The target was an ASCH domain-containing protein from Chloroflexota.

Target sequence: MSRTKVLWVREPALQAILSGRKRVEVRVGYPNIRRLQRGDVLLLNERYPYRIRDIRVYPSHEALLAHEDPHTIAPHLRPEEVLPALRALYPPEKEALGVYALEIEPIEPSTNSQTDEATQ

Starting minibinder sequence: PPPAAASDALYDLYDQVGWEDASDEEIEEALRILESINVEALPPDSRELWRRLRARFLRHRAARRQ

In silico complex, binder last:
Amino acid sequence: MSRTKVLWVREPALQAILSGRKRVEVRVGYPNIRRLQRGDVLLLNERYPYRIRDIRVYPSHEALLAHEDPHTIAPHLRPEEVLPALRALYPPEKEALGVYALEIEPIEPSTNSQTDEATQ
Amino acid sequence: PPPAAASDALYDLYDQVGWEDASDEEIEEALRILESINVEALPPDSRELWRRLRARFLRHRAARRQ
């Protein structure tokens, strides 16, 4: 049922994802992005498995930020810096493809959460 | 300074060109962008992405020429 797709993120974004602070990745509607579906596994940078919990598509960066928490998108930025950063990365012609909020959650390589099942 | 823009271009290019749907013009432009990037200025993970992406576009171009 679920498929595995590779997605590459820049190191600061990757570290924010790995720490749990960033839970929403923003992309625009290129063919590779449009093919993603809820339940797909993203193998981030070919190393870290994350499941797509939900995909929400917005007509603009402003619409995205009216509904998404900027701290879940770019926790390393001040909230007011997020819109300018998105505009710099995805100018209007790219934004017009649709602004995709990819909500992701980790998939533990060890599904028995163990390393430690030892009682605390 | 603009060197950060070269790194951004690499990651955006990865998303931008769907391998199944890329036109020949898009593939040639992608290769030109890749060749313009100063690979030595990239972090190791980004350098690996550059190498993989370039190899993929070269394969697509070779397949198209057949």

All structures and effects on binding described here were computed, and none was tested by experiment.

The p.Tyr11Arg mutant's predicted affinity sank far below that of the starting design, which remained the template. In the binder's first helix, Tyr11 had rested against target Trp8, Val9 and Arg10, whereas the mutant could not be placed reliably on the target. Arginine probably fitted poorly because it removed an aromatic surface and brought a positive charge up to Arg10.

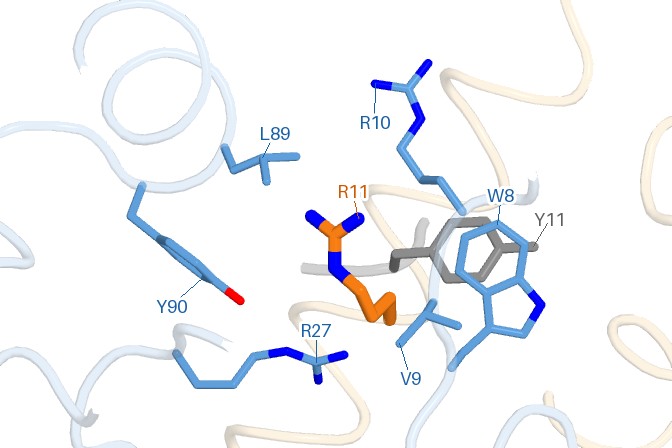
The p.Tyr11Arg swap near target Trp8, Val9 and Arg10, with the old side chain in gray, the new one in orange and target residues in blue. Here and below, any dashes link polar atoms that lie close in one sampled model; a bond that most other predictions lack is treated as absent in the text.

Carrying p.Gln16Glu, the binder was expected to bind about as before, and the template was unchanged. Both of these similarly shaped side chains lay against target Tyr30 from the first helix. A few neighboring contacts lapsed, including binder Asp12's hydrogen bond to Tyr30, at no evident cost.

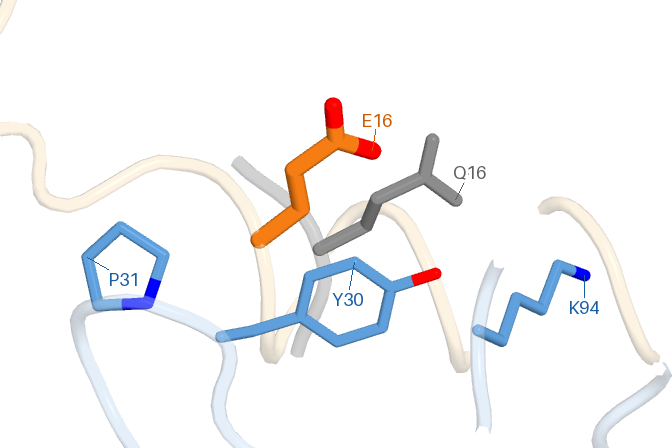
The p.Gln16Glu swap beside target Tyr30, Pro31 and Lys94.

With p.Tyr14Lys + p.Glu48Gly introduced, modeled affinity fell, and the pair was dropped. Lys14 preserved the tyrosine's contact with target Trp8 and its hydrogen bond to the Val6 backbone, and added a backbone bond to Asn32. In the third helix, Gly48 lost the glutamate's contact with Trp8. Glycine also tends to destabilize helices, but neither swap could be blamed individually.

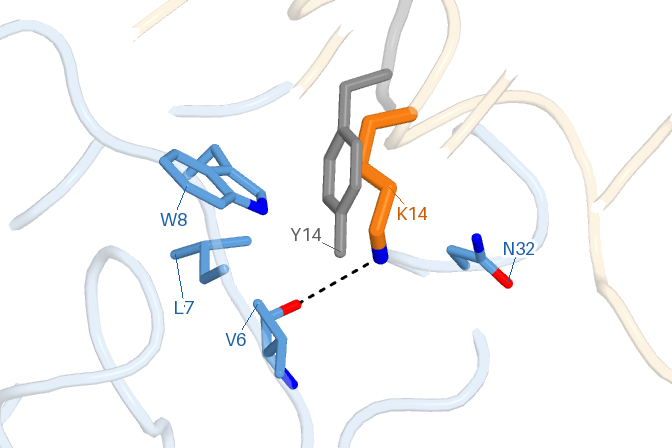
The p.Tyr14Lys swap among target Val6, Leu7, Trp8 and Asn32.

The p.Asp8Asn + p.Gln16Glu mutant was predicted to bind more tightly and became the template. Binder Asp8, in the first helix, had formed a salt bridge with target Arg10 and touched Leu89. Asn8 instead hydrogen-bonded to Arg10 and the Ala88 backbone, while Glu16 stayed against Tyr30. Binder Tyr14 also reached target Leu7, and binder Asp15 gained backbone bonds to Asn32. Since p.Gln16Glu alone had been neutral, asparagine was the likelier source of the gain, perhaps because its amide can donate hydrogen bonds as well as accept them.

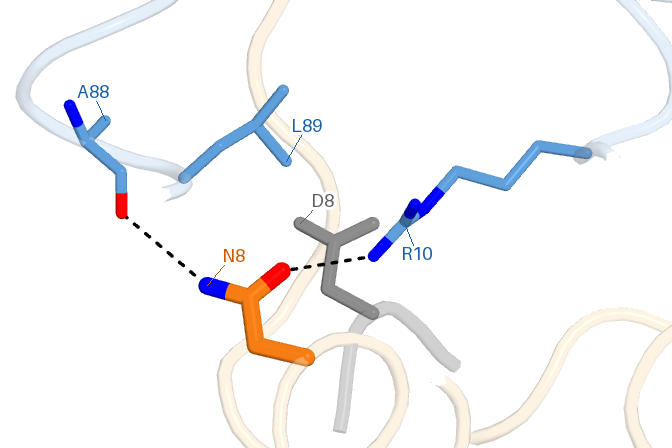
The p.Asp8Asn swap near target Arg10, Ala88 and Leu89.

The p.Ser46Ala mutant's computed affinity slipped below the template's, so serine stayed. Neither residue at this position in the binder's third helix touched the target steadily. Contacts with target Leu7, Asn32 and Lys94 were lost elsewhere, but no direct interaction explained the result.

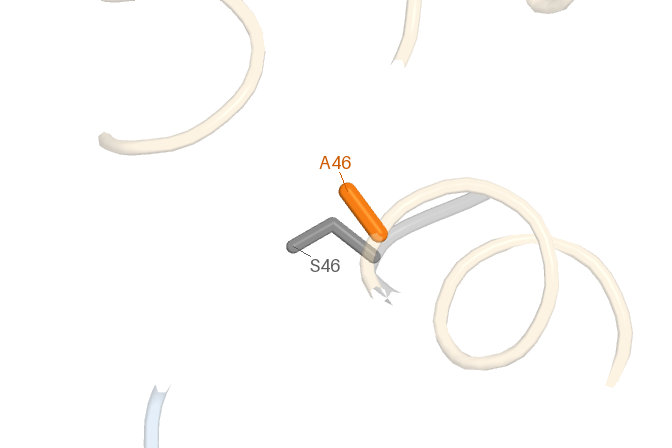
The p.Ser46Ala swap, with no target residue close enough to be drawn.

Bearing p.Asp15Glu + p.Glu16Val, the binder was predicted to bind far less readily, and both swaps were discarded. Binder Asp15 had paired with target Arg27, nestled against Tyr30 and Ile33, and bonded to Asn32 through its backbone, while Glu16 lay on Tyr30. The mutant had no dependable bound model. A longer acid may have overshot its site, or valine's branching may have strained the helix; the two effects were not separated.

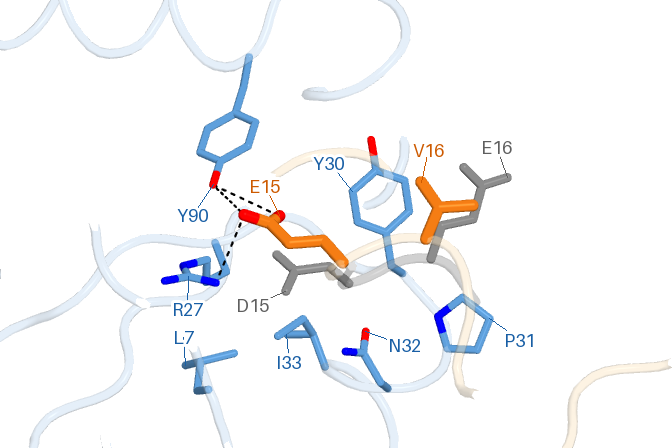
The p.Asp15Glu + p.Glu16Val swaps near target Arg27, Tyr30, Asn32 and Ile33.

Once p.Glu16Ile was introduced, estimated affinity declined, and the template stood. Isoleucine still met target Tyr30, but binder Tyr14 lost its contacts with the Val6 backbone and Leu7, and binder Asp12 no longer packed against Lys94. Branching close to the backbone may have shifted the end of the first helix.

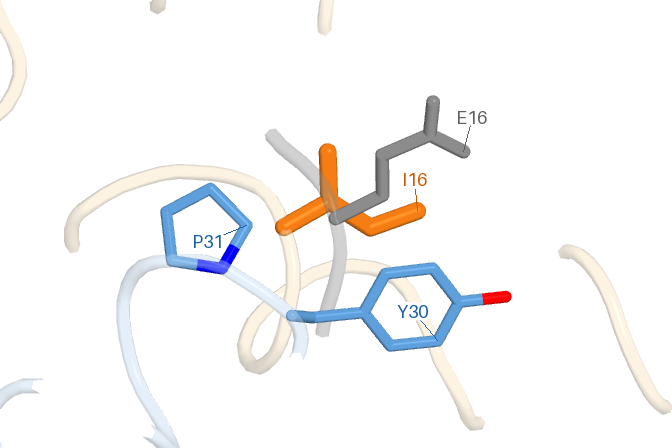
The p.Glu16Ile swap beside target Tyr30 and Pro31.

The p.Glu16Arg mutant was likewise modeled as a looser binder and was set aside. Arginine also reached target Tyr30, yet binder Asp12 lost its packing against Tyr30 and Lys94. A positive charge near Lys94 was plausibly unfavorable, and touching Tyr30 was evidently not sufficient.

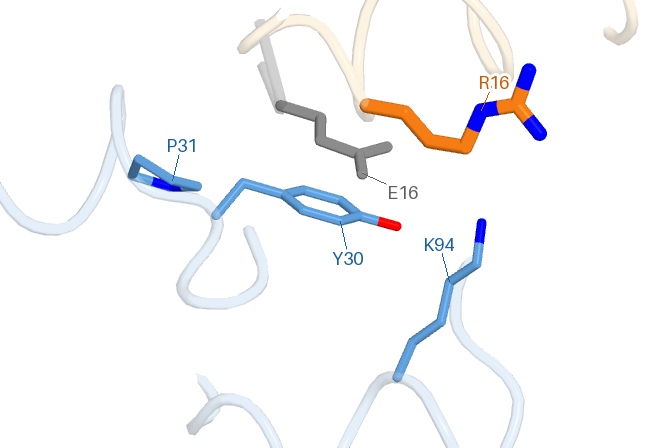
The p.Glu16Arg swap near target Tyr30, Pro31 and Lys94.

The p.Val17Ala mutant's predicted affinity dropped far below the template's, and valine was retained. Binder Val17, in the loop after the first helix, had hydrogen-bonded to target Asn32 through its backbone. Alanine has the same backbone groups, yet no convincing complex emerged. The valine side chain may therefore have served to hold the loop in shape.

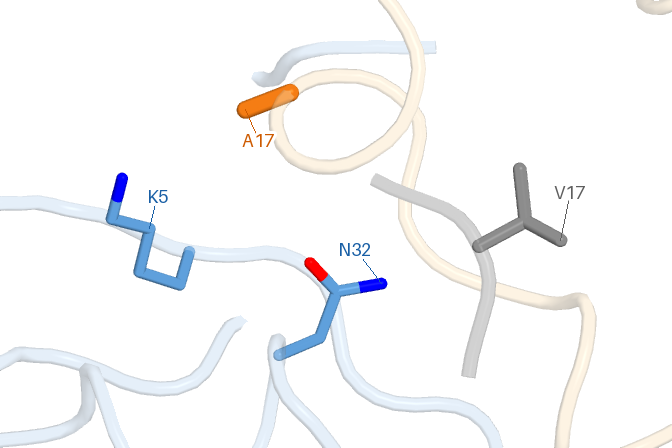
The p.Val17Ala swap, laid onto the template's pose, near target Lys5 and Asn32.

With p.Tyr14Met, the binder was expected to bind more readily, and this mutant became the template. Methionine gave up the tyrosine's hydrogen bond to the target Val6 backbone but kept the contacts with Leu7 and Trp8 and the backbone bond to Asn32. A flexible, nonpolar chain probably suited this hydrophobic patch well enough to make the lost bond dispensable.

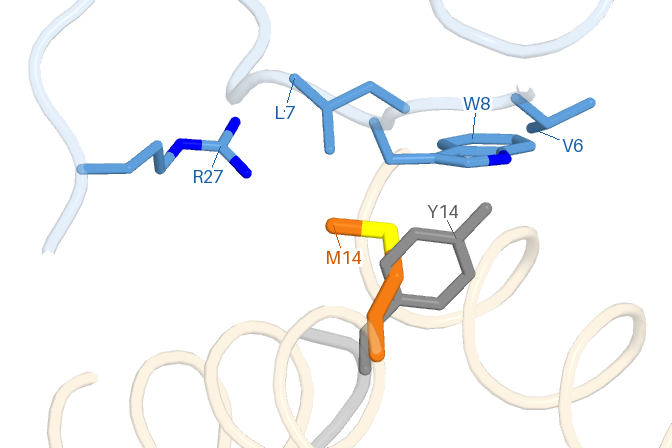
The p.Tyr14Met swap among target Val6, Leu7, Trp8 and Arg27.

On introducing p.Trp19His, computed affinity fell, so tryptophan stayed. From the binder's loop, Trp19 had spanned target Lys5 and Asn32 and made a backbone bond to the latter. Histidine touched Asn32 and Arg35 but lost both Lys5 and that bond, and binder Val17 also let go of Asn32. The smaller ring apparently anchored the loop less well.

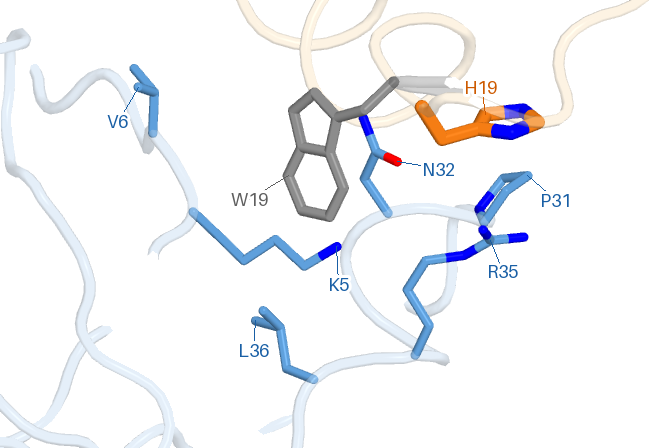
The p.Trp19His swap near target Lys5, Asn32, Arg35 and Leu36.

The p.Asp45Glu mutant was predicted to be a much looser binder and was not kept. In the third helix, binder Asp45 had hydrogen-bonded to the backbone of target Glu11, despite lying close to that residue's negative charge. Glutamate made no lasting target contact. One extra methylene group probably spoiled the bond's geometry, showing how much a chemically conservative swap could matter.

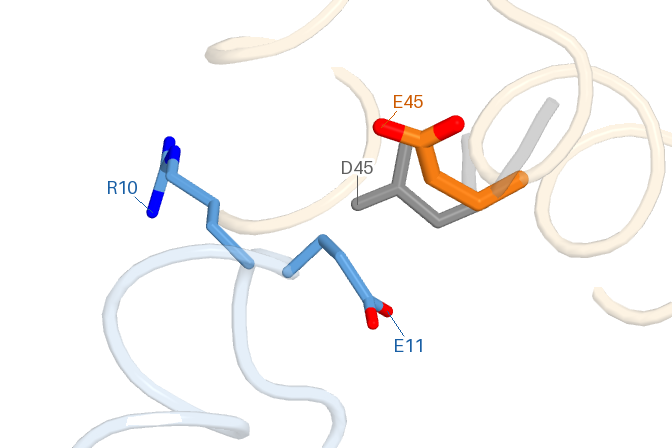
The p.Asp45Glu swap beside target Arg10 and Glu11.

The p.Asp15Phe mutant's modeled affinity sank far below that of the template, which was retained. No trustworthy bound arrangement was found. Phenylalanine could not reproduce the aspartate's salt bridge with target Arg27, and its ring probably crowded Tyr30 and Ile33. Together with the earlier Glu15 double mutant, this suggested a site suited to a short acid.

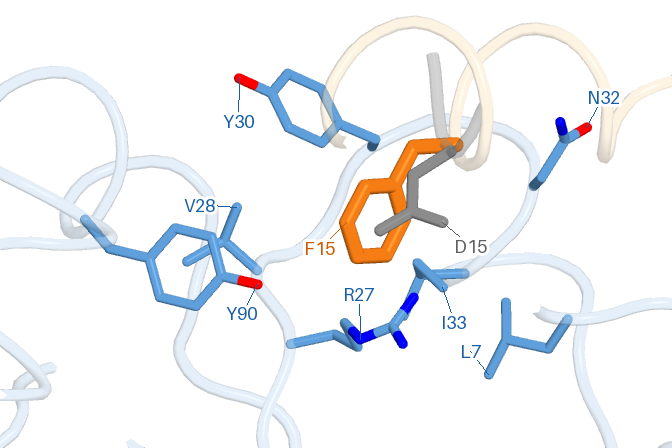
The p.Asp15Phe swap, laid onto the template's pose, among target Arg27, Tyr30, Asn32 and Ile33.

Carrying p.Arg52Ser, the binder was predicted to bind more readily, and it became the new template. Arg52, in the third helix, had formed a salt bridge with target Glu46. Serine replaced this with a hydrogen bond and also touched Trp8, while binder Tyr11 gained a hydrogen bond to the target Val9 backbone. The smaller side chain may have let the helices settle closer to the target.

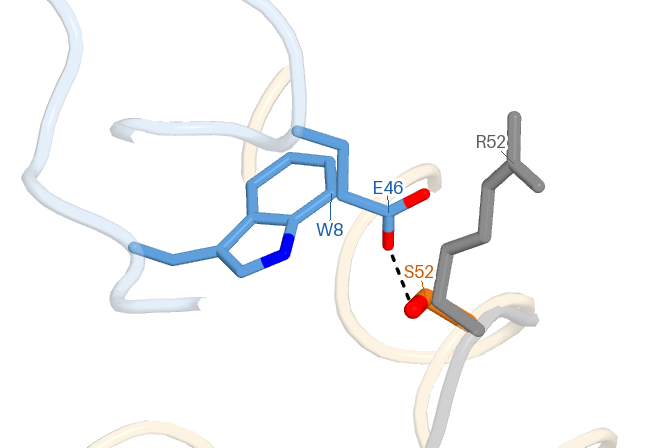
The p.Arg52Ser swap beside target Trp8 and Glu46.

With p.Glu16Met introduced, estimated affinity held about steady, and the template kept glutamate. Methionine lay against target Tyr30 just as glutamate had. A negative charge thus seemed unnecessary here, since the tolerated residues shared only a fairly long chain without early branching or positive charge.

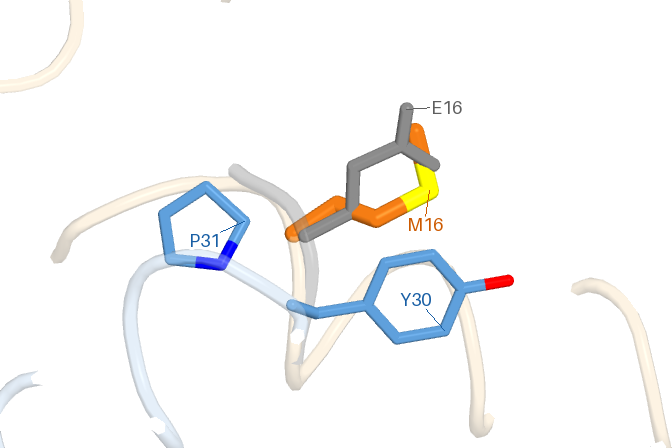
The p.Glu16Met swap beside target Tyr30 and Pro31.

The p.Tyr11Gln + p.Leu49His mutant was modeled as far looser than the template and was discarded. Binder Tyr11 had covered target Trp8, Val9 and Arg10, and Leu49 had met Trp8 from the third helix. The mutant yielded no reliable complex. Both swaps made the surface facing Trp8 more polar, a plausible cause, although their shares could not be distinguished.

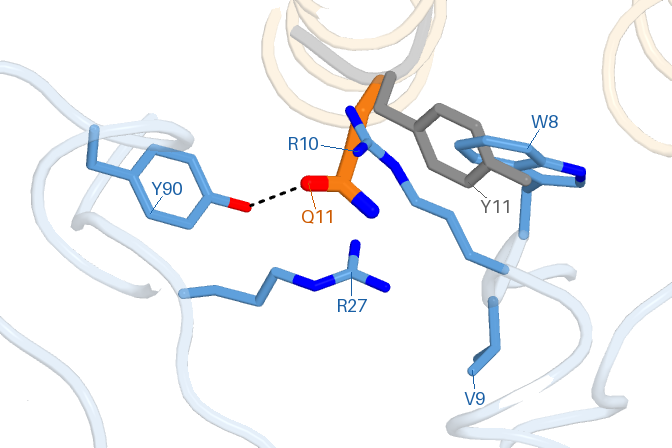
The p.Tyr11Gln swap near target Trp8, Val9 and Arg10.

The p.Leu49His + p.Arg51His mutant's predicted affinity also fell far below the template's, and neither swap was adopted. His49 still touched target Trp8, and binder position 51 had no stable target contact before or after. Binder Tyr11, Met14 and Asp15 lost contacts with target Val9, Leu7 and Asn32, respectively, despite a new salt bridge from binder Arg56 to Glu46. Histidine may have been a poorer partner for Trp8 than leucine, but that swap was not isolated.

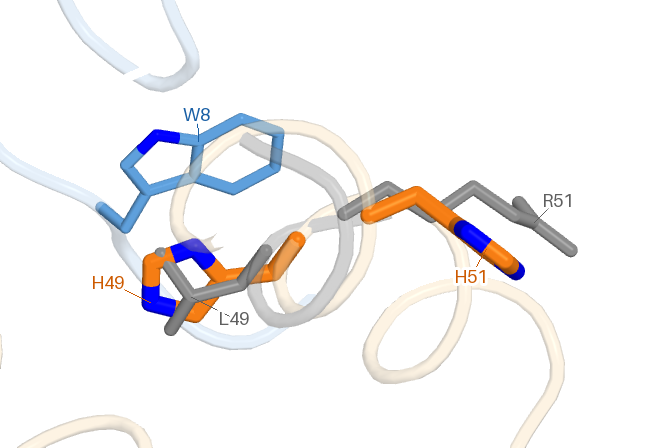
The p.Leu49His + p.Arg51His swaps, shown with target Trp8.

Bearing p.Val17Tyr, the binder was expected to bind far less readily, and the template stood. Tyrosine lost the valine's backbone bond to target Asn32 and found no replacement. Binder Asp15 also lost a bond to Asn32, and Trp19 left target Lys5. With both alanine and tyrosine faring badly, the loop seemed to need a side chain of about valine's size and shape.

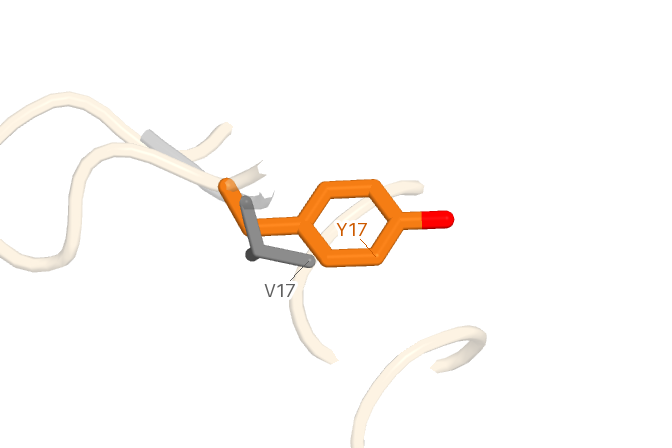
The p.Val17Tyr swap, with no target residue close enough to be drawn.

The best design overall carried p.Asp8Asn + p.Tyr14Met + p.Gln16Glu + p.Arg52Ser. Its interface was modeled with confidence, and its predicted binding was far better than that of the starting design.

Final minibinder sequence: PPPAAASNALYDLMDEVGWEDASDEEIEEALRILESINVEALPPDSRELWRSLRARFLRHRAARRQ

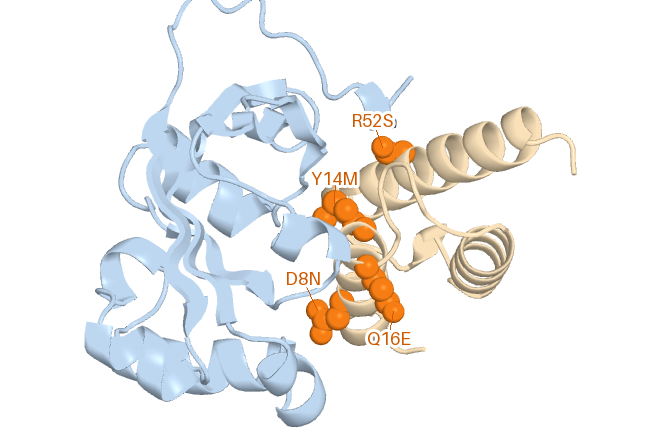
The final complex, with the target in pale blue, the binder in pale orange and the side chains that differ from the start as orange spheres.

The predictions favored a largely nonpolar cover for target Trp8 and its neighbors, formed by an aromatic tyrosine at binder position 11, a flexible methionine at 14 and, less certainly, leucine at 49. Around it they favored short polar side chains: Asp15 for target Arg27, Asp45 for the Glu11 backbone, Ser52 for Glu46 and probably Asn8 for Arg10. Binder Val17 and the large ring of Trp19 appeared to hold the loop against target Asn32. Salt bridges from binder Asp12 to Lys94 and Asp21 to Arg35 were present in the final design but were never probed by a swap.

Binder position 16, against target Tyr30, accepted glutamine, glutamate or methionine, but fared worse with isoleucine or arginine. The models also argued against a positive charge at binder position 11, a bulky ring at 15, a much smaller or larger residue at 17, a smaller ring at 19, a longer acid at 45 and alanine in place of Ser46. Across this surface, close fit appeared to count for more than the number of salt bridges.